The target is a sensor of an ECF-type sigma factor from Flavobacteriia, or possibly one domain of it: MKKTITFICFSIFLSISINAQMSREGRKKIKALKVAYLTEQMNLTTAEAEKFWPVYNTYNTTQYSIRNNYKASVKKVEKEYEDLSSVSEEEAKKLVALKLVTDKKLYDSQEKFTKKIESIISYKKILKLQIAEMEFGRKLMRKYKHRDRDSDRKN

The starting design is a 63-residue minibinder: DSDLEEVLEKGVEVISQLPNVSKEEAREIVRTIAKNSGGDWSDEEIEIMGQIVIDILQEVKNQ

Here is the predicted structure of the unmutated complex.
């Protein structure tokens, strides 16, 4: 292999590795912003946090998986028919049933999670978690909106 | 909001892998991701999401 080809391959490999690291670090920073916000809102003690976060992370992964499986199934049908408005009555029945099954899975997963963490944190802190989850998106957007814009922006 | 986090993480993933993406191009990429997410996002919210992705990647780059 020519020295020039070896150098080009090595440079490409380094670029791919750097891009992968930047992607991981960027996603990690988004997660760290959420962790910080939830920890503050729940006022977790160190002992509570050590037990809470492994359970929460597993729960979050399960919720993501359930939602993505549903999205993938809908996307497969949508691709076959080019538009969901064009599906057959039989396929529409299947999609309606799939949504109901999906919603039950999301509920069951959340119920299981709540039962696991009730021995770790108080119900007042569980409620604060639910509120904080609903508010995190708006809080994050408001923070960056004010950070990068002049005071002349209107609400 | 899990939809916001998904859009931001996908935006970071896509943009970090593309060479020579301008700030304007990065914002349009995030706009596309946001509209495909199934959420009901305003144009203002999409713009802020694009800015978050850009700022996060710049902060990581400057480490």
């Amino acid at each position: 292999m020519k020295k020039t080809i070896t150098f080009i391959c090595f440079s490409i490999f380094l670029s791919i590795s750097i891009n992968a690291q930047m992607s991981r670090e960027g996603r990690k920073k988004i997660k760290a912003l959420k962790v910080a916000y939830l920890t503050e809102q729940m006022n977790l003690t160190t002992a509570e946090a050590e037990k809470f976060w492994p359970v929460y992370n597993t729960y979050n992964t399960t919720q993501y998986s359930i939602r993505n499986n549903y999205k993938a199934s809908v996307k497969k049908v949508e691709k076959e028919y080019e538009d969901l408005s064009s599906v057959s009555e039989e396929e529409a029945k299947k999609l309606v049933a799939l949504k109901l099954v999906t919603d039950k899975k999301l509920y069951d997963s959340q119920e299981k999670f709540t039962k696991k963490i009730e021995s770790i944190i108080s119900y007042k802190k569980i409620l604060k978690l639910q509120i904080a989850e609903m508010e995190f998106g708006r809080k994050l957007m408001r923070k960056y909106k004010h950070r990068d814009r002049d005071s002349d922006r209107k609400n | 909001d899990s939809d916001l986090e998904e859009v931001l993480e996908k935006g970071v993933e896509v943009i970090s892998q593309l060479p020579n993406v301008s700030k304007e191009e990065a914002r349009e990429i995030v706009r596309t991701i946001a509209k495909n997410s199934g959420g009901d996002w305003s144009d203002e919210e999409i713009e802020i999401m694009g800015q978050i992705v850009i700022d996060i990647l710049q902060e990581v780059k400057n480490q």

The site is helical. One stretch of the target, from Met22 to Lys34, sets Gly26 and Ile30 among basic side chains, while another offers Phe136, Met141 and Tyr144, followed by charged residues. Binder helices 1 and 3 lie against both stretches, and helix 1 also reaches target Tyr64 and Lys71. All structures here are computed, and the effect of each mutation is inferred from the modelled interface rather than measured.

Next to the starting design, the Ile48Val/Glu59Tyr mutant is predicted to bind worse. The shorter Val48 still meets target Met141 and Lys145. Tyr59 rests against target Lys29 but gives up the glutamate's salt bridges to Lys29 and Arg147. The cost cannot be assigned to either mutation alone, and the starting design remains the current lead.

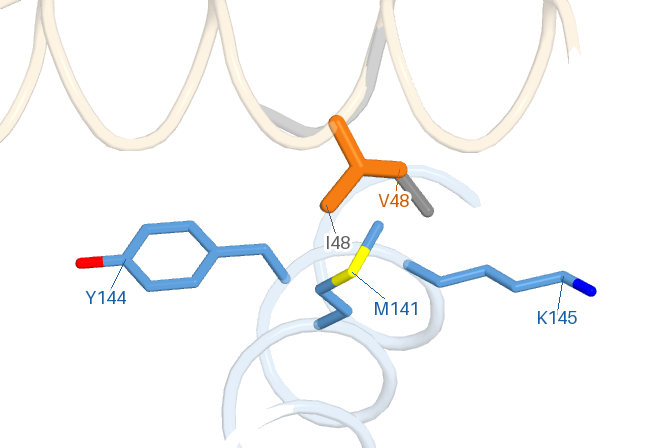
Ile48Val beside target Met141, Tyr144 and Lys145, with the old side chain gray, the new one orange and target residues blue. Throughout, dashed lines are the polar contacts of just the one model drawn; a bond that most other predictions lack is treated as absent in the text.

Gln51Leu with Glu59Gln is a predicted gain for binding, and this mutant becomes the current lead. Leu51 only grazes target Tyr144 and Asp148, and Gln59 trades its salt bridges for simple contact with target Lys29, so those bridges appear dispensable. The benefit may be indirect: binder Asp55 gains a hydrogen bond to target Tyr144, and binder Val60 reaches target Lys29.

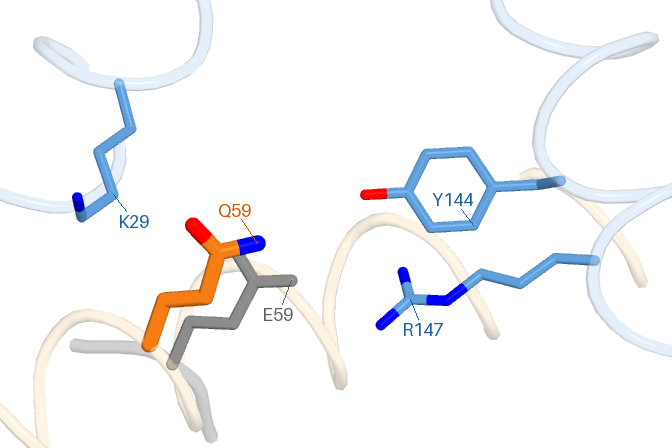
Glu59Gln with target Lys29, Tyr144 and Arg147.

The Val12Gln/Ser16Tyr/Gln17Phe mutant is expected to perform far worse than the current lead and is dropped. It cannot be placed reliably on the target. In the lead, Val12 and Ser16 lie against the target helix at Met22, Ser23 and Gly26, while Gln17 skims target Asn19. Larger side chains may be hard to fit where the helices approach so closely.

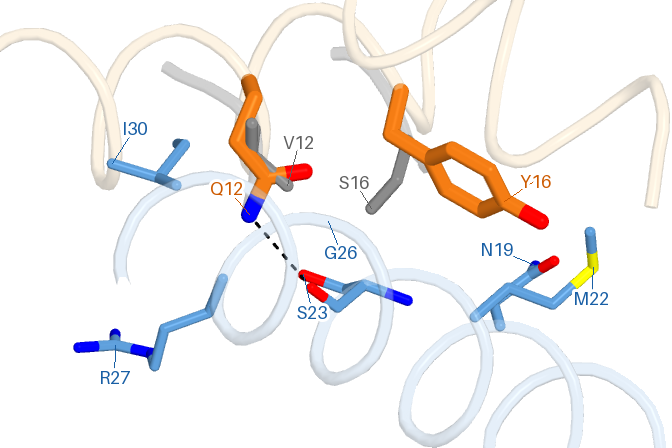
Val12Gln and Ser16Tyr near target Met22, Ser23 and Gly26.

Next to the current lead, the Glu9Ile/Val12Gln/Met49Phe mutant is predicted to bind far worse and is set aside. Ile9 adds contact with target Ile30, Gln12 hydrogen-bonds to the backbone of target Ser23, and Phe49 stays on target Met141, although binder Glu5 loses its packing against target Lys34. These contacts do not readily explain so large a loss. Val12Gln, shared with the previous mutant, is a suspect but is not isolated.

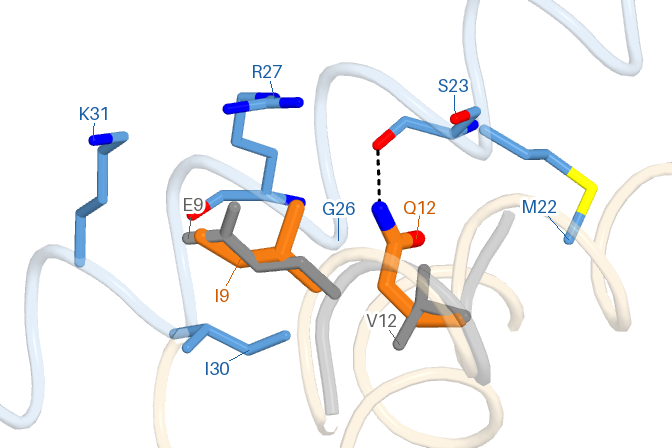
Val12Gln and Glu9Ile facing target Ser23, Gly26, Arg27 and Ile30.

Leu4Phe, Glu9Tyr and Glu47His together are a computed gain for binding and are carried forward. Where leucine touches target Gly137 and Met141, Phe4 also spans Phe136 and Leu140. Tyr9 keeps contact with target Arg27 and extends to Ile30, which binder Leu8 now meets too, while His47 only brushes target Asp148. Fuller coverage of nonpolar surface by the aromatic rings is a plausible reason, though the gain belongs to the set.

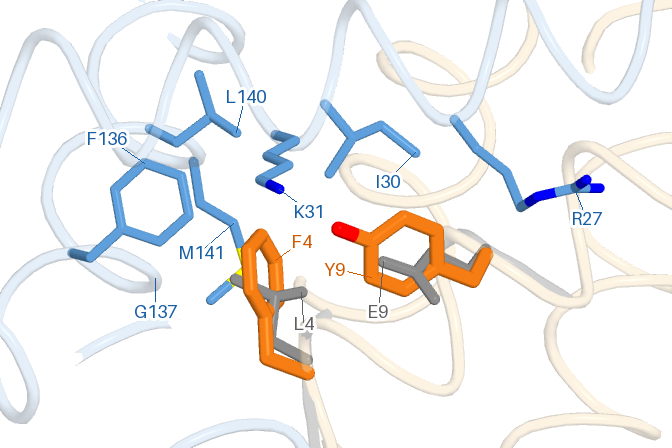
Leu4Phe and Glu9Tyr among target Arg27, Ile30, Phe136, Leu140 and Met141.

The Asp1Trp/Ser16Gln/Lys61Met mutant is modelled as performing far worse than the current lead and is discarded. Trp1 leaves the vicinity of target Glu133 for Tyr64, with backbone hydrogen bonds to target Asn60 and Arg67. Binder Gln16 and Val12 both come away from target Ser23, and Met61 retains little of the lysine's contact with target Met22. Loosening at this end of the site may outweigh what the tryptophan adds.

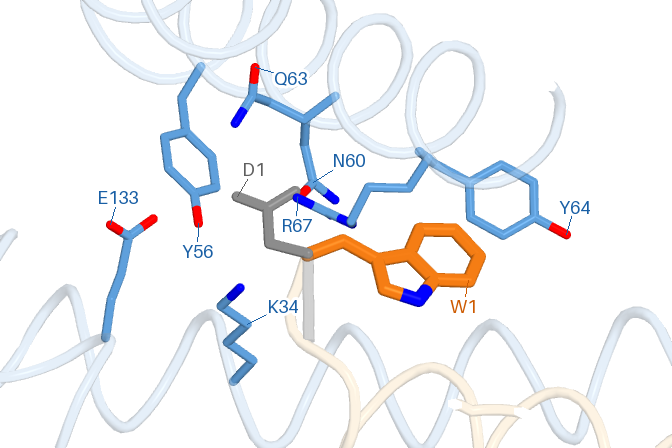
Asp1Trp with target Asn60, Tyr64, Arg67 and Glu133.

The Asp1Ser/Glu6Leu/Glu13Asp mutant is predicted to bind about as well as the current lead, which stays in place. Ser1 hydrogen-bonds to the backbone of target Glu133. Leu6 exchanges a salt bridge to target Lys71 for packing against Tyr64, Arg67 and Lys71, while Asp13 gains a hydrogen bond to target Ser23 and a salt bridge to Arg27. The effects may cancel, or each may be small.

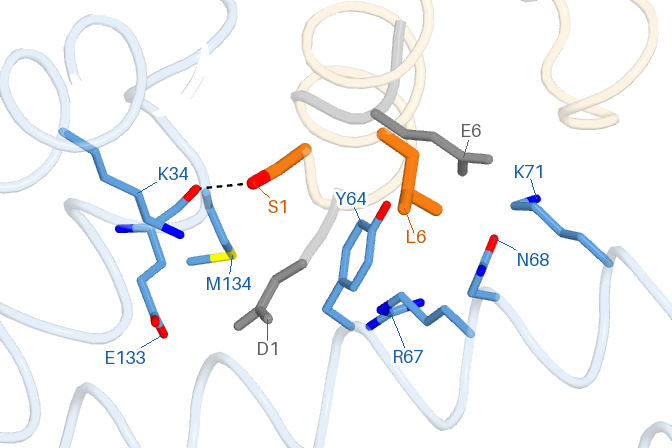
Glu6Leu and Asp1Ser near target Tyr64, Lys71, Glu133 and Met134.

Asp1Gly, Glu6Ser and Ser16Asp together are a large predicted loss for binding and are not kept. Gly1 remains marginal to the interface, and Ser6 forfeits the salt bridge to target Lys71 with little packing in return. Asp16 hydrogen-bonds to target Ser23, but placing a carboxylate against target Met22 may carry a desolvation cost that this bonding does not repay.

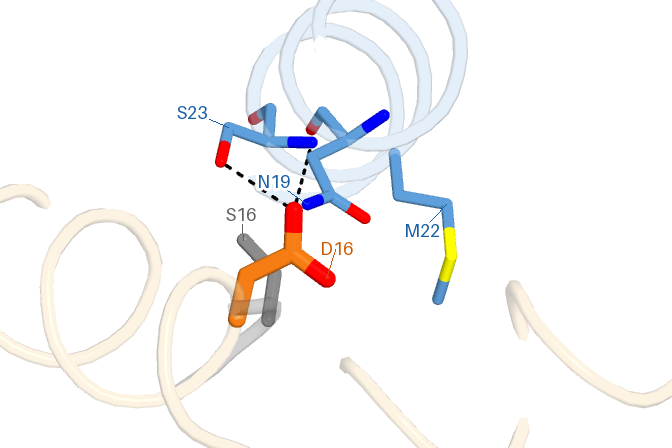
Ser16Asp beside target Asn19, Met22 and Ser23.

The Leu8Phe/Ser16Trp/Gln63Trp mutant is expected to perform far worse than the current lead and is rejected. No dependable bound arrangement emerges. In the lead, Leu8 meets target Ile30 and Ser16 meets target Met22 and Ser23, whereas Gln63 hardly engages the target. Crowding along helix 1 is therefore a reasonable guess.

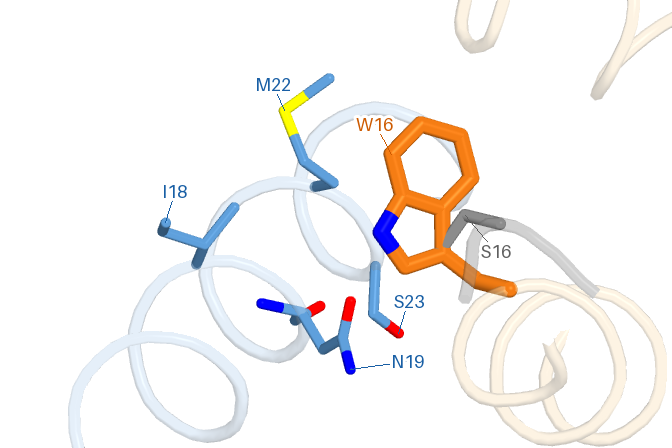
Ser16Trp with target Ile18, Asn19, Met22 and Ser23.

Next to the current lead, the Leu8Val/Ile52Trp mutant is predicted to bind far worse and is dropped. Its position on the target is uncertain. Ile52 normally nestles among target Leu140, Met141 and Tyr144, where an indole may be too bulky, and valine may fall short of the leucine's reach to target Ile30.

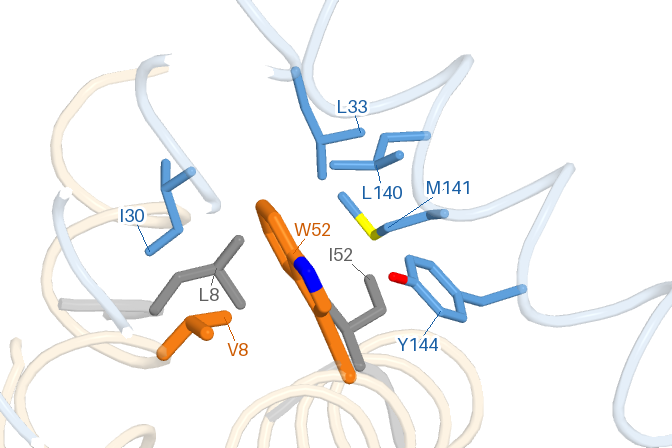
Ile52Trp and Leu8Val among target Ile30, Leu33, Leu140, Met141 and Tyr144.

Phe4Gln with Val60Gln is a large computed loss for binding, so the lead is unchanged. The mutant yields no well-defined complex. Phe4 ordinarily covers the nonpolar patch around target Leu140, and Val60 touches target Met22, Glu25 and Lys29. Polar amides probably make poor substitutes for this hydrophobic packing.

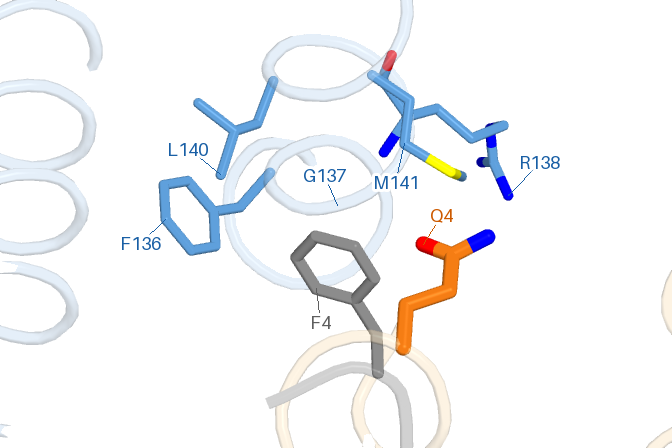
Phe4Gln facing target Phe136, Gly137, Leu140 and Met141.

The Ser2Tyr/Glu13Asp/Ile48Leu mutant is predicted to perform better than the current lead and replaces it. Where serine has no lasting contact, Tyr2 lies against target Tyr64, Arg67 and Lys71 and hydrogen-bonds to Asn68, a mixed surface suited to a ring with a polar tip. Asp13 again engages target Ser23 and Arg27, Leu48 adds target Tyr144, and binder His47 hydrogen-bonds to target Asp148. Since Glu13Asp also appears in an earlier neutral mutant, the other mutations may matter more, but none is isolated.

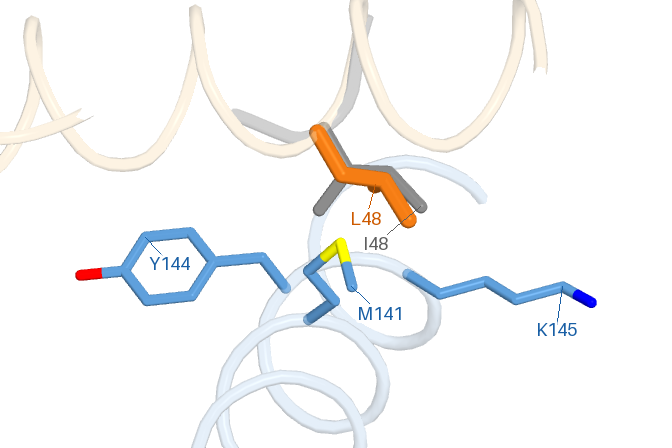
Ile48Leu beside target Met141, Tyr144 and Lys145.

The Thr32Gln/Ala34Leu/Gly39Val mutant is expected to bind about as well as the current lead and is not adopted. These positions, in helix 2 and the following loop, make no persistent contact before or after. Contacts elsewhere rearrange without evident benefit, with binder Ile56 exchanging target Ile30 for Leu33.

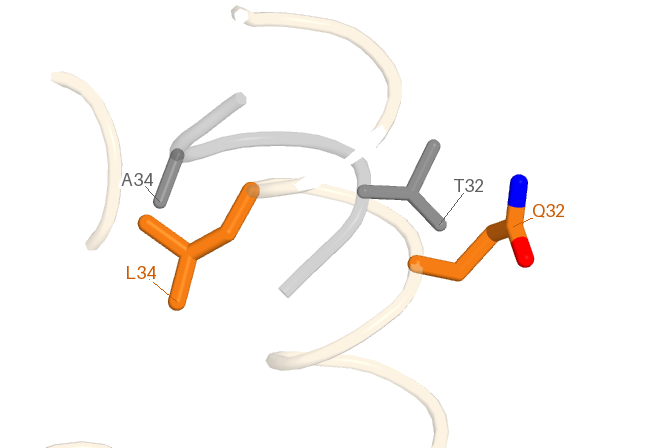
Thr32Gln and Ala34Leu, with no target residue close enough to be drawn.

Gln17Tyr with Asn36Gln is predicted to be binding-neutral, and the lead stands. Tyr17 settles against target Asn19 and Ala20, improving on the glutamine's glancing contact, while position 36 still only skims target Lys75. Extra contact at this rim seems to be worth little.

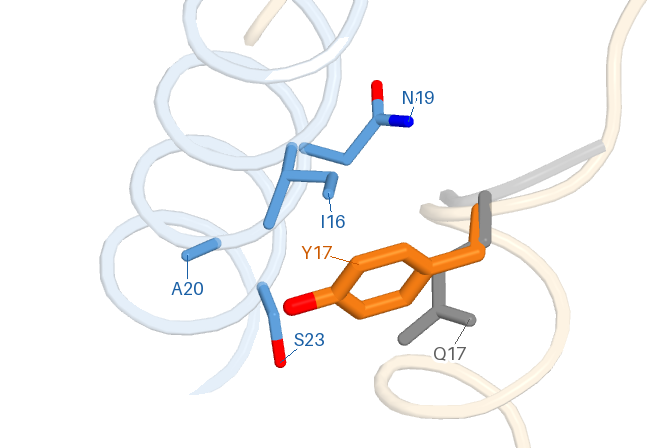
Gln17Tyr near target Asn19, Ala20 and Ser23.

The Glu6Leu/Ser16Ala mutant is modelled as performing far worse than the current lead and is discarded. Ala16 preserves the serine's contacts, but Leu6 loses the salt bridge to target Lys71 and leans on Tyr64. The binder shifts, breaking its backbone hydrogen bond from Asp1 to target Glu133 and pulling its Val60 off target Lys29. Glu6Leu is tolerated in an earlier mutant lacking Tyr2, so Leu6 and Tyr2 may compete for the same surface.

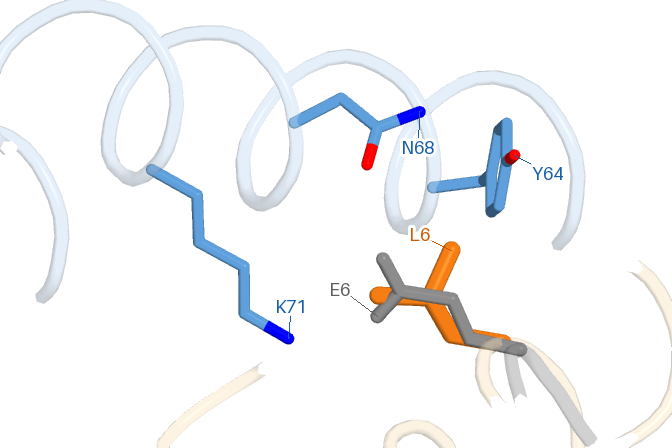
Glu6Leu with target Tyr64, Asn68 and Lys71.

Next to the current lead, the Asp13Thr/Asp55Trp/Val60Leu mutant is predicted to bind far worse and is set aside. Thr13 hydrogen-bonds to target Ser23 and Arg27 but cannot form a salt bridge. Trp55 stays against target Tyr144 and Arg147 without the aspartate's hydrogen bond or charge pairing, and binder Leu60 and Gln59 lose target Lys29. Both lost charge complementarity and added bulk may contribute.

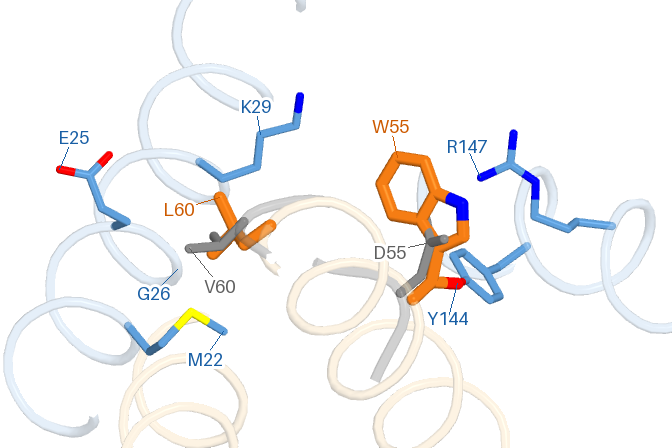
Val60Leu and Asp55Trp near target Met22, Lys29, Tyr144 and Arg147.

Ser16Ala with Lys61Arg is computed to be binding-neutral and is not carried forward. Ala16 still meets target Met22 and Ser23, and Arg61 rests on Met22 as lysine does. The serine hydroxyl thus appears dispensable, which points to Glu6Leu, alone or in combination, as the source of the Glu6Leu/Ser16Ala loss.

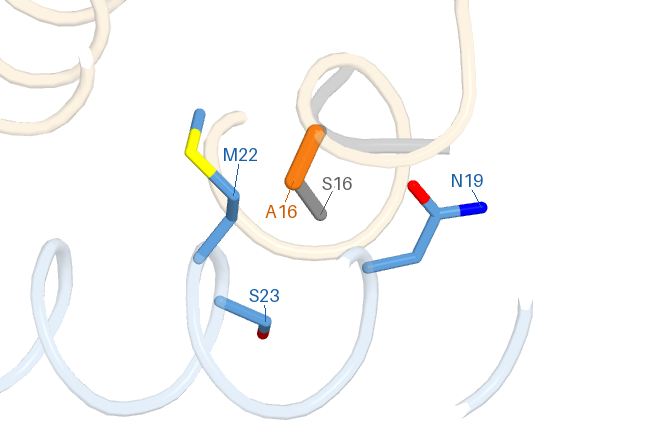
Ser16Ala beside target Asn19, Met22 and Ser23.

The Val14Ala/Lys61Arg mutant is expected to perform on par with the current lead, which is retained. Neither side chain at position 14 engages the target steadily. Arg61 here loses contact with target Met22, suggesting that this interaction contributes little.

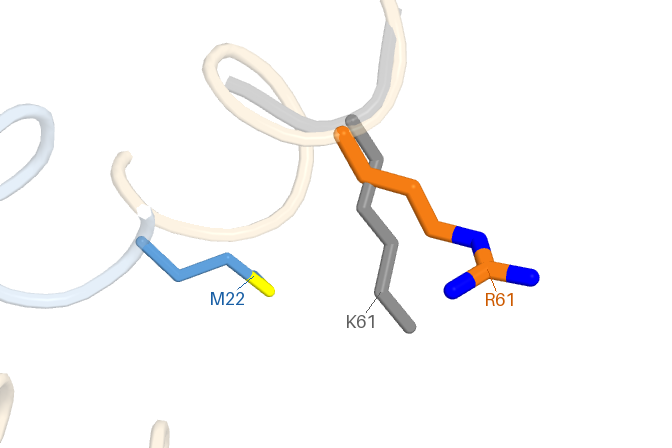
Lys61Arg with target Met22.

The best design overall carries Ser2Tyr, Leu4Phe, Glu9Tyr, Glu13Asp, Glu47His, Ile48Leu, Gln51Leu and Glu59Gln. Its interface is confidently modelled, and it is predicted to bind far better than the starting design. Its sequence is: DYDFEEVLYKGVDVISQLPNVSKEEAREIVRTIAKNSGGDWSDEEIHLMGLIVIDILQQVKNQ

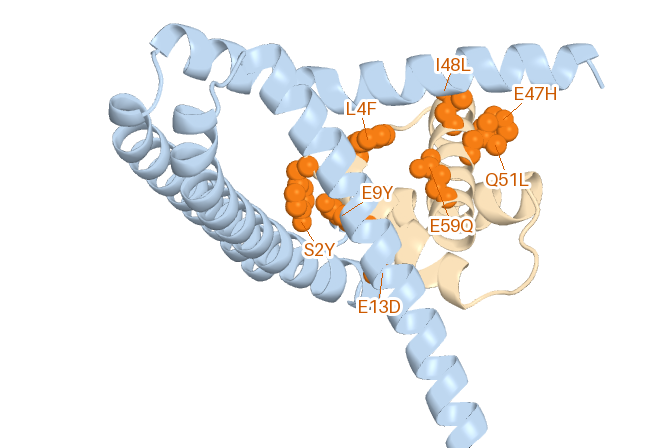
The final complex, with the target pale blue, the binder pale orange and side chains that differ from the start as orange spheres.

Because the mutations come in groups, the preferences of single positions remain inferences. The predictions favor a close-fitting hydrophobic center, with binder Phe4, Leu48 and Ile52 over the target surface from Phe136 to Tyr144, binder Leu8 on target Ile30, and binder Val60 beside target Met22 and Lys29. They favor tyrosine where nonpolar and basic surfaces meet, at binder position 2 by target Tyr64 and Arg67 and at position 9 by target Arg27 and Ile30. Around this center they favor acidic residues, pairing binder Glu6, Asp13 and Asp55 with target Lys71, Arg27 and Arg147, respectively, although binder position 59 needs no charge.

Opposite target Ser23, the predictions favor compact side chains: valine at binder position 12, and serine or alanine at 16. They disfavor combinations that put glutamine at binder positions 4, 12 or 60, larger or charged residues at 16, tryptophan at 52 or 55, or leucine at 6 alongside Tyr2.